The target was an aromatic alcohol reductase from Pseudomonadota.

Target sequence: MDNRKIDLSDMLVLGAGQLGMAVLRALAPRVRAANELLTVLVAPQMVNNPSEQDRANLAELKALGLEIMGFDLGADENALADLFKRYRTVVNCTGFVAVRGRN

Starting antibody Fv, numbered sequentially along each chain: VH: QVQLQESGPGLVKPSETLSVTCTVSGGSNSYIEYQWGWIRQPPGKGLEWIGSIGQSGSTNYNPSLKSRVTISVDTSKNQFSLKLSSVTAADTAVYYCARGPGVITATGEQSYLARIEHWGQGTLVTVSS VL: DIQMTQSPSTLSASVGDSVTITCRASQSIGLYLAWYQQKPGKAPKLLIYKAKRLESGVPSRFSGSGSGTEFTLTISSLQPDDFATYYCQQGFSSPFTFGQGTKLEIK

Structure prediction before any mutation:
């Protein structure tokens, strides 16, 4: 019946490496057009003590209109589970595929 | 579950330094970069954001107060503190400590995402001679 | 500074009513808006974040909407526990300013 609304709410992308950036560049305009926010997790060091390359990457993420969250992905699975309950869809771009909360 | 508790003297003389400490208990937050903040509310009035401190020690202060504000952290005691110098009667307020998730927004500022999910109970500090 | 203006300042309603509170930003804040409830002598409590996301443990009769400069908090089927003061807050740009508050009173 109604097919106009794509539910892009509460999306989380894990990682902003080469794959993550490609995914983010593809998603960000669509998420923004849907009047939603897209969040990317990056290493805490990227937020707290960025290298020159990290600052360049942060600048691109900001230009895409993303929320950027520092999170230690080496944390245990319980910490990841607590984080993931806040999001409808989780896209893992760190080389390990999450079974739940996909795009 | 995290709990926040403010403490400090309830009465401060004009021109002196107001000091409030927030003790954090019940939480581990090593996986999320939280922002730890101070908000105040004069009696019968609205809420004013004072400033915040991140896990790296980076501070962000309300420009209207910035020359008088210091926020610091003592990780060994799980505490963060507010100092407000040269106080006047206009600084009489309930002082709240607070925590929210720290993210970088499109403007490049670290923000609570307008999501202050944990508040202390507040402590009234009266500035009076 | 981004000014947040709430309306109305005071709102009278009865148990069972539905009410809407408006928050207006002086410039676009995207979706970076939160709503808080405060009762006398208590700290504020987060209800809504990212303009429309319900905080855990908050009853579903609370809802938020809006983006950019215009935002609403709607409370359907008012309960006695809902009579309080409500604040919006922008989280887009420092200083993270609050609206002046809306007092919801029992009629």
């Amino acid at each position: 019946m109604d097919n106009r609304k794509i539910d892009l709410s509460d999306m989380l992308v894990l990682g902003a490496g080469q794959l993550g950036m490609a995914v983010l560049r593809a998603l960000a305009p669509r998420v923004r057009a849907a009047n939603e926010l897209l969040t990317v997790l990056v290493a805490p060091q990227m937020v707290n003590n960025p290298s020159e390359q990290d600052r360049a990457n942060l600048a691109e993420l900001k230009a895409l209109g993303l929320e950027i969250m520092g999170f230690d992905l080496g944390a245990d699975e319980n910490a990841l589970a607590d984080l993931f309950k806040r999001y409808r869809t989780v896209v893992n771009c760190t080389g390990f595929v999450a079974v739940r909360g996909r795009n | 579950q995290v709990q926040l508790q403010e403490s400090g003297p309830g009465l401060v003389k004009p021109s002196e330094t107001l000091s409030v400490t927030c003790t954090v208990s019940g939480g581990s937050n090593s996986y999320i970069e939280y922002q730890w903040g101070w908000i105040r509310q004069p009696p019968g009035k609205g809420l004013e954001w004072i400033g915040s401190i991140g896990q790296s020690g980076s501070t962000n202060y309300n420009p209207s107060l910035k020359s008088r504000v210091t926020i610091s952290v003592d990780t060994s005691k799980n505490q963060f503190s507010l100092k407000l110098s040269s106080v006047t009667a206009a600084d009489t307020a309930v002082y709240y400590c607070a925590r929210g998730p720290g993210v970088i927004t499109a403007t490049g500022e670290q923000s609570y995402l307008a999501r202050i999910e944990h508040w202390g109970q507040g402590t009234l500090v009266t500035v009076s001679s | 500074d981004i000014q947040m203006t709430q309306s109305p300042s005071t709102l009278s309603a009865s148990v069972g009513d539905s009410v809407t509170i408006t928050c207006r930003a002086s410039q676009s804040i995207g979706l970076y808006l939160a709503w808080y409830q405060q009762k006398p002598g208590k700290a504020p409590k987060l209800l809504i974040y990212k303009a429309k996301r319900l905080e855990s443990g908050v009853p579903s009769r609370f809802s938020g909407s809006g983006s950019g400069t215009e935002f609403t908090l709607t409370i359907s089927s008012l309960q006695p526990d809902d009579f309080a003061t409500y604040y919006c807050q922008q989280g887009f740009s420092s200083p993270f300013t609050f609206g002046q508050g809306t007092k919801l009173e029992i009629k």

Every gain, loss or tie reported here, like every structure, was estimated by computation rather than measured.

The first step combined VH Y31W+I104P. Y31 lay against target F71, A75 and A79 and shared a backbone hydrogen bond with D72, while I104 touched target V47, K62 and I68 and paired its backbone with I68. In this variant, the predicted interaction with the target was greatly weakened. No reliable pose emerged. Proline lacks a backbone NH and may have disrupted the pairing with I68, but the bulkier tryptophan could also have been responsible.

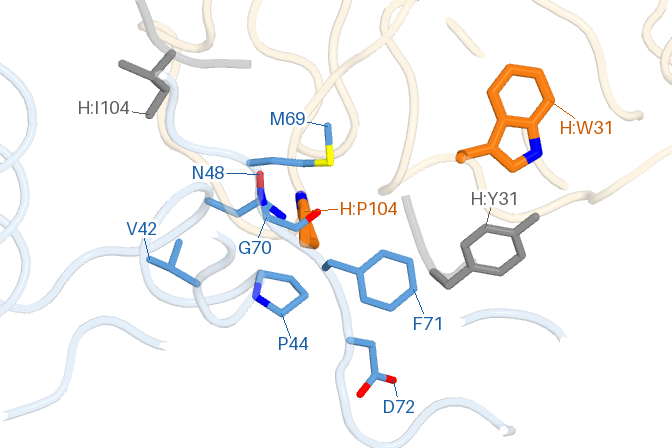
VH Y31W+I104P laid onto the parent's pose near target M69, F71 and D72, with old side chains gray, new ones orange and target residues blue. Dashes in these pictures mark polar contacts in a single prediction; the discussion ignores those that don't recur across predictions.

VH V103M lengthened a CDR-H3 side chain that rested on target M69. The modelled grip neither tightened nor loosened appreciably, and the parent was kept. Methionine touched both E67 and M69, suggesting room for a longer hydrophobic residue but little reward for it.

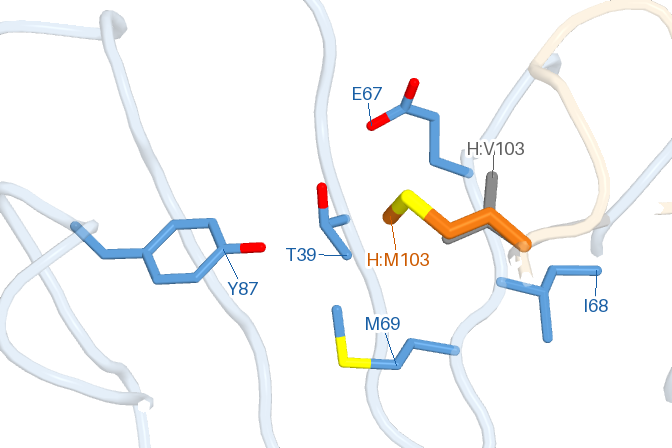
VH V103M beside target E67, I68 and M69.

Next came VH Y34N with VL Y32L. Y34 had no persistent target contact, whereas Y32 leaned on target L37 and E67. Compared with the parent, the pair was predicted to reduce affinity sharply. The variant could not be placed with confidence. Losing either ring might have mattered, at the interface or in supporting the loops.

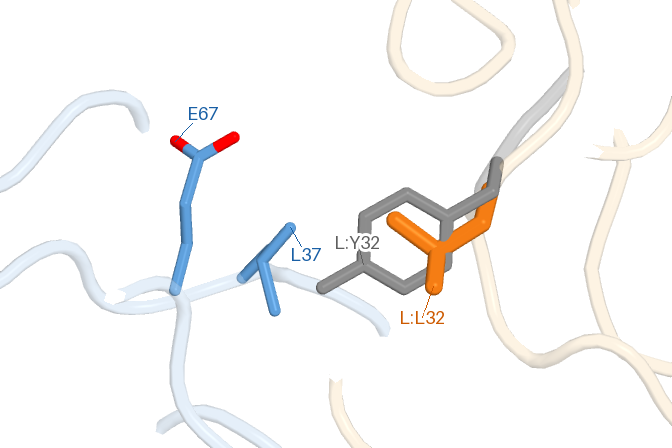
VL Y32L with target L37 and E67.

VL L31S altered a CDR-L1 leucine nestled against target E36 and L37. The variant's computed binding fell far short of the parent's. Again there was no dependable pose. Small, polar serine probably could not replace the leucine's nonpolar cover over L37.

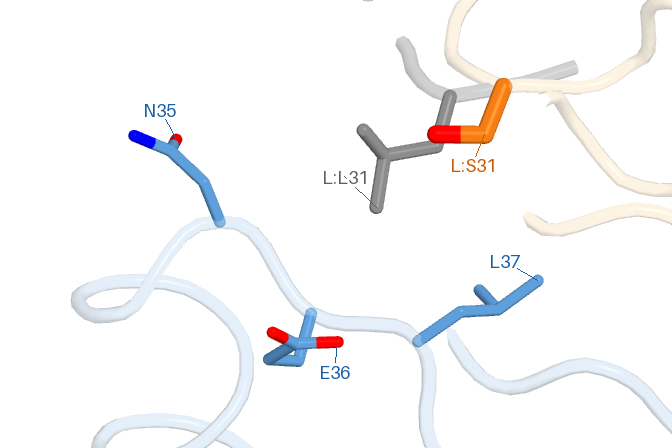
VL L31S near target N35, E36 and L37.

VH E33H replaced a CDR-H1 glutamate that touched target P44 and G70 and hydrogen-bonded to N48. The resulting interface was predicted to bind better, and this variant became the parent. Histidine settled against target F71 and D72 and hydrogen-bonded to the D72 backbone, while VH Y31 and I32 gave up contacts there. VL E55 also gained a salt bridge to target R86. A ring that both packs and hydrogen-bonds apparently suited this patch, and removing a negative charge near D72 may have helped.

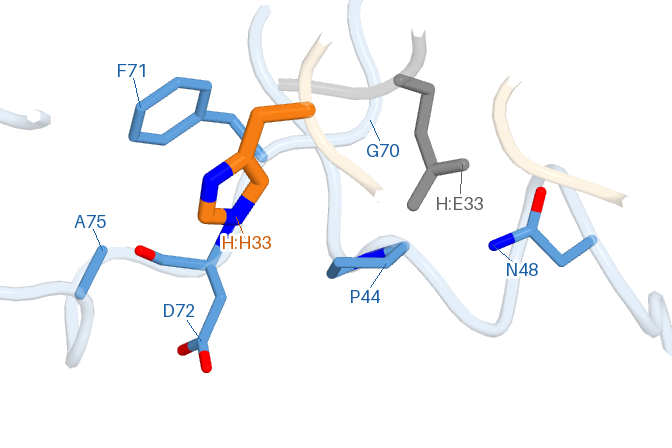
VH E33H among target P44, N48, F71 and D72.

VL R53K exchanged a CDR-L2 arginine that formed salt bridges with target D10 and E36 and also packed against D10. The modelled interaction was strengthened, and the mutation was carried forward. Lysine kept both salt bridges, and the distant VH S28 picked up target N78 and A79. Positive charge seemed to suit this acidic spot, though the contacts did not clearly explain lysine's advantage.

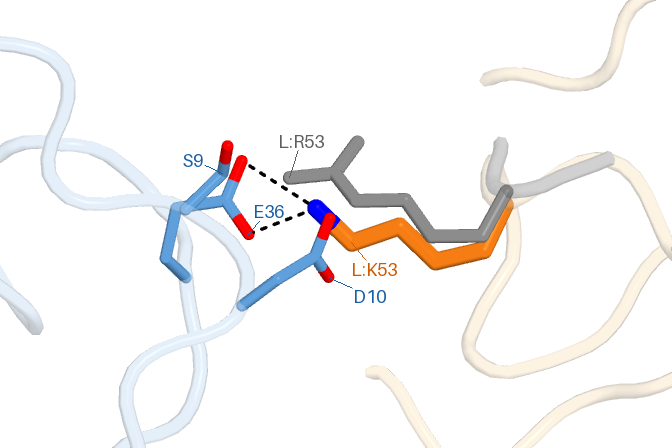
VL R53K with target S9, D10 and E36.

The following step paired VH S56Q+E117G. S56 touched target N48, and E117 formed a salt bridge with target R86 while sitting near the like-charged D82. The computed grip loosened greatly. Glutamine still touched N48, but glycine made no lasting contact, and VH Y34 and R99 lost their bonds to target D82. The loss of this polar network was a plausible cause, although neither mutation was tested alone.

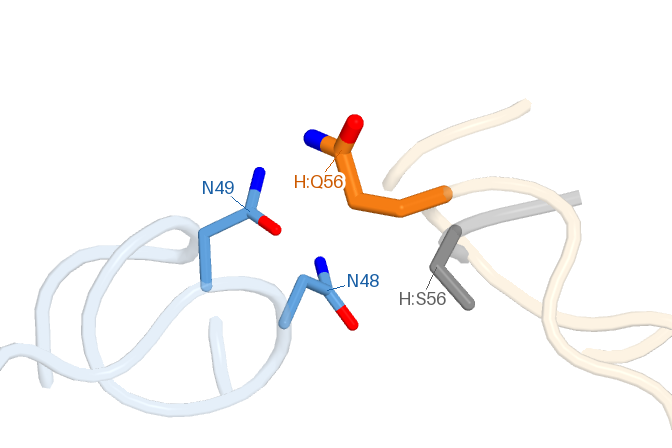
VH S56Q near target N48 and N49.

VH A106P+S111F changed two CDR-H3 residues. A106 only grazed target K62, G65 and L66, and S111 had no steady partner. Relative to the parent, the pair was predicted to enhance affinity, and both mutations were adopted. F111 packed against target P44, V47 and G70, and the P106 backbone hydrogen-bonded to K62. Nearby, VH P101 reached target M69 and VH G102 paired its backbone with G70. The phenyl ring may have covered a nonpolar patch while proline stiffened the loop, but their contributions could not be separated.

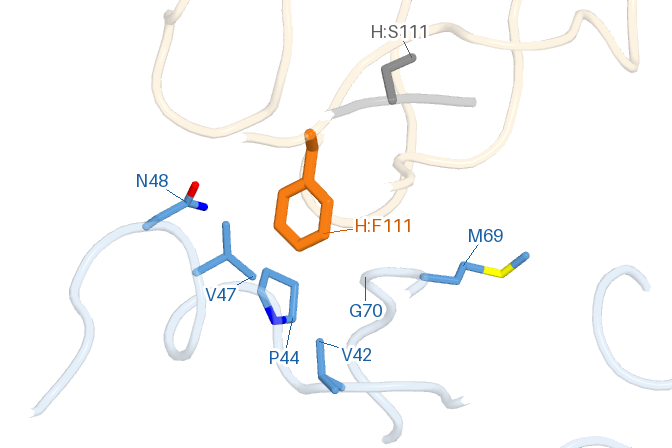
VH S111F near target P44, V47 and G70, with the old binder laid onto the new pose.

VH P101Y put a large aromatic residue where proline rested on target M69. The variant's predicted binding underperformed the parent's by a wide margin. Tyrosine touched target M69 and R86 and hydrogen-bonded to Y87, but the pose shifted, VH H33 lost D72, and VH R99 approached the like-charged R86. The new contacts apparently came at the expense of the overall fit.

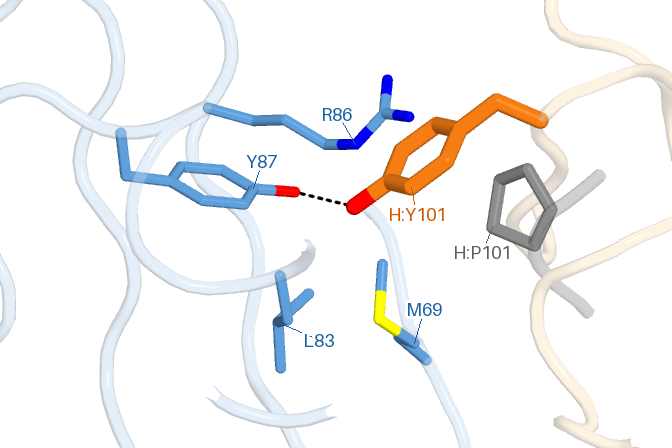
VH P101Y among target M69, L83, R86 and Y87.

VH G102D added a side chain to the glycine whose backbone paired with target G70. This interface was computed to bind much worse. Aspartate merely brushed target M69, the pairing disappeared, and VH P101 and V103 both lost M69. The close backbone approach probably left no room for a charged side chain.

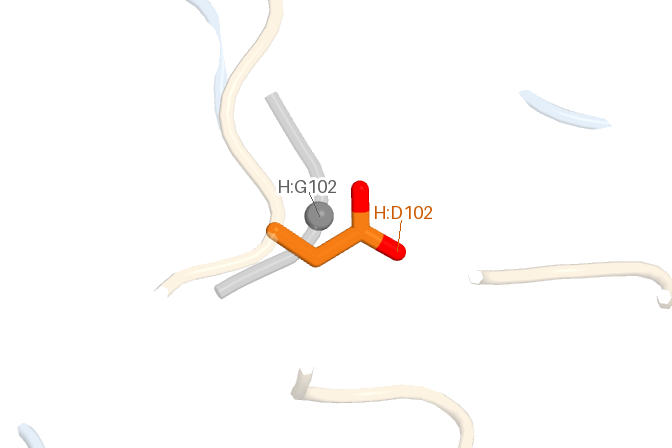
VH G102D, with no target residue close enough to be drawn.

VH P101I tried a branched aliphatic residue in place of the proline on target M69. The predicted interaction was much weaker. Isoleucine touched target R86 instead, the pose moved, and VH H33 lost D72 and A75. Since tyrosine had done similar harm, proline's compact size or its backbone constraint seemed to matter more than hydrophobicity.

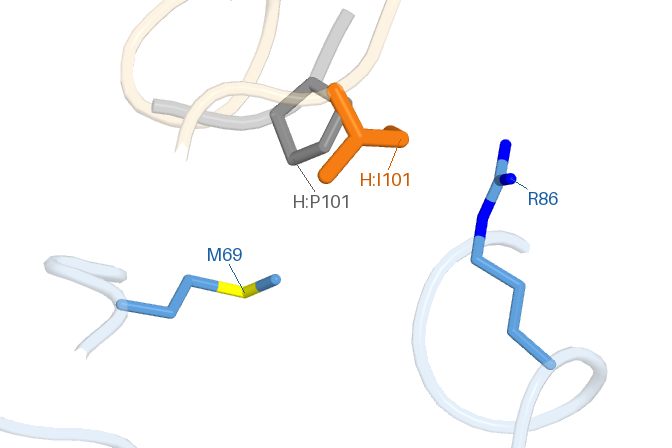
VH P101I with target M69 and R86.

VH H33L+P101Y replaced the histidine contacting target F71, D72 and A75 together with the proline on M69. The modelled grip slackened considerably. In a shifted pose, L33 touched target M69, F71, D82 and L83, and Y101 again bonded to Y87, but VH G102 lost G70 and VH I104 lost K62 and I68. The added hydrophobic contact evidently did not offset the displacement of CDR-H3.

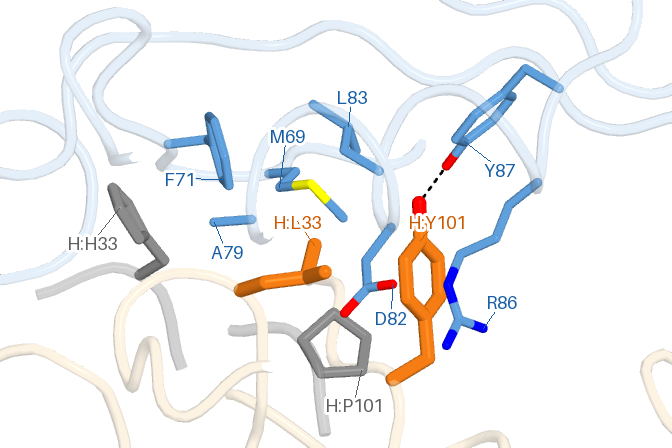
VH H33L+P101Y near target M69, F71, L83 and Y87.

VH H33L+E109D swapped the same histidine and shortened a glutamate that only skimmed target V47 and K62. Against the parent, the pair was predicted to lower affinity steeply. Neither new residue held a steady contact, and the pose shifted, breaking the bond between VH G102 and target G70. Leucine's side chain cannot hydrogen-bond as histidine's can, a likely factor, although E109D may have contributed.

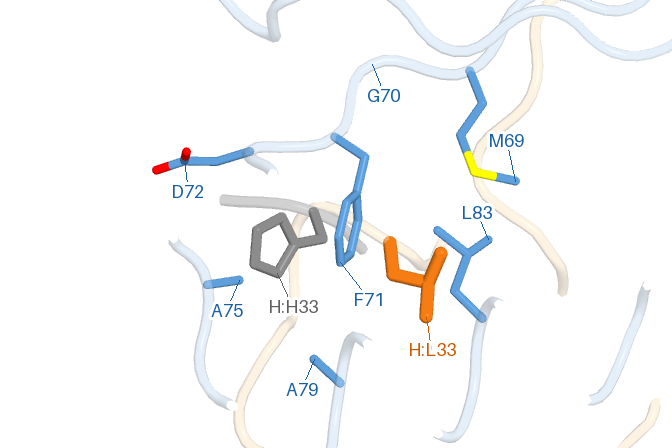
VH H33L near target F71, D72 and A75.

VL Y49F removed the hydroxyl from a framework tyrosine in faint contact with target R86. Computed binding paralleled that of the parent, which was retained. Phenylalanine packed against R86, as did VH E117 and VL E55, while VL K52 lost its salt bridge to target E36. The hydroxyl seemed dispensable, and the gains and losses may have cancelled.

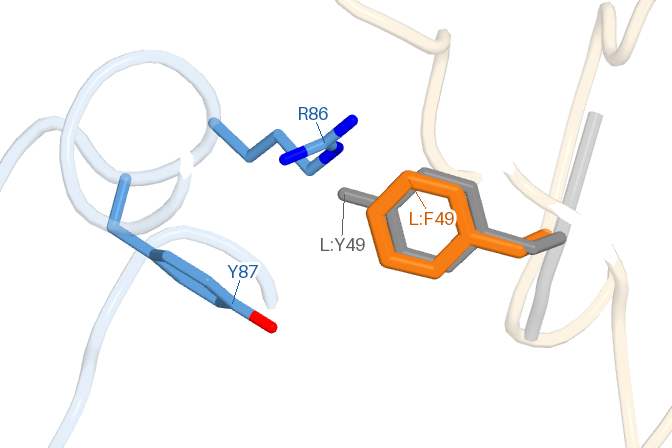
VL Y49F beside target R86 and Y87.

VH I32V+P101Y trimmed an isoleucine touching target D72 and again replaced the proline on M69. The interface was predicted to bind far worse. V32 touched target F71, and Y101 reached M69, L83, R86 and Y87, but the pose moved and VH H33 lost D72. This resembled P101Y alone, so the tyrosine was probably enough to account for it.

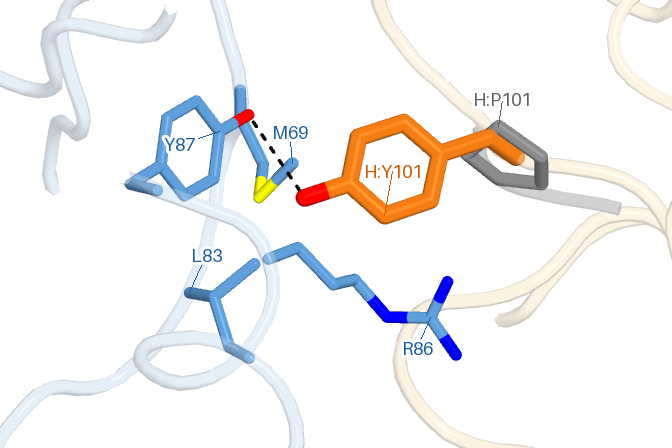
VH P101Y near target M69, R86 and Y87, with the old binder laid onto the new pose.

VH G108S altered a glycine whose backbone hydrogen-bonded to target K62. The predicted interaction was essentially preserved, and the parent stayed. Serine kept the same bond, presumably because a backbone contact here could tolerate a small side chain.

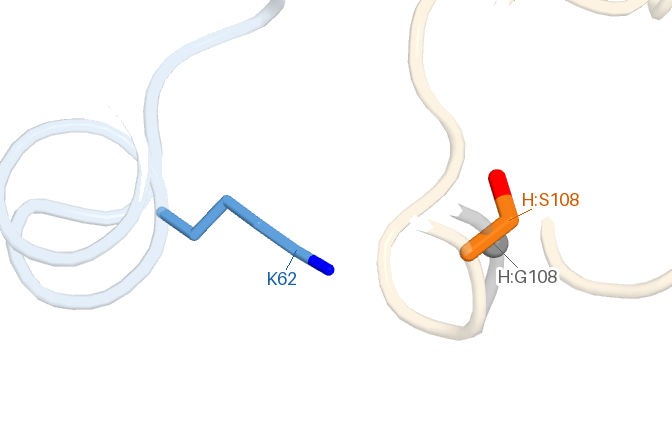
VH G108S with target K62.

The best design carried VH E33H+A106P+S111F and VL R53K. It had a confidently modelled interface and was predicted to bind far better than the starting antibody.

Final sequence: VH: QVQLQESGPGLVKPSETLSVTCTVSGGSNSYIHYQWGWIRQPPGKGLEWIGSIGQSGSTNYNPSLKSRVTISVDTSKNQFSLKLSSVTAADTAVYYCARGPGVITPTGEQFYLARIEHWGQGTLVTVSS VL: DIQMTQSPSTLSASVGDSVTITCRASQSIGLYLAWYQQKPGKAPKLLIYKAKKLESGVPSRFSGSGSGTEFTLTISSLQPDDFATYYCQQGFSSPFTFGQGTKLEIK

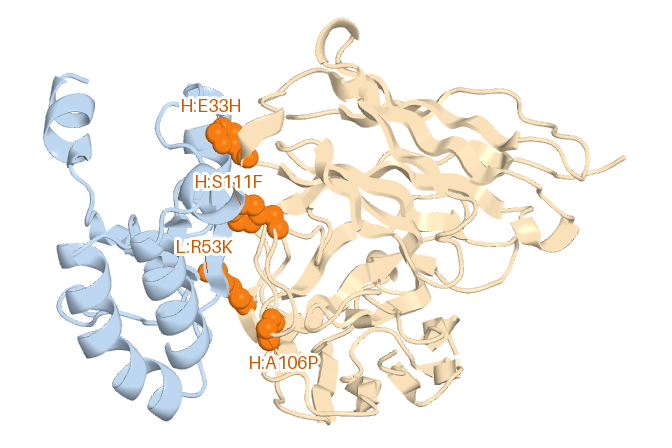
The whole final complex, with the target pale blue, the binder pale orange and side chains that differ from the start as orange spheres.

Overall, the predictions favored a CDR-H3 lying along the target strand from E67 to F71, with VH G102 and I104 pairing backbones with G70 and I68. They favored proline at VH 101, glycine at 102 and a hydrophobic residue at 103, along with P106 and F111 as a pair, the ring covering target P44 and V47. At VH 33, the preference was for a hydrogen-bonding ring against target F71 and D72.

Around this core, the favored design kept nonpolar bulk at VL L31 and Y32 over target L37, and matched charges: VL K50, K52 and K53 faced target E67, E36 and D10, VH R99 and R115 met target D82 and E67, and VH E117 and VL E55 met target R86. The changes to avoid were larger residues at VH 101, aspartate at VH 102 and serine at VL 31, with more tentative warnings against the mutations seen only in losing pairs, such as VH H33L, I104P and E117G. Extra contacts did not improve predicted binding when they displaced the pose.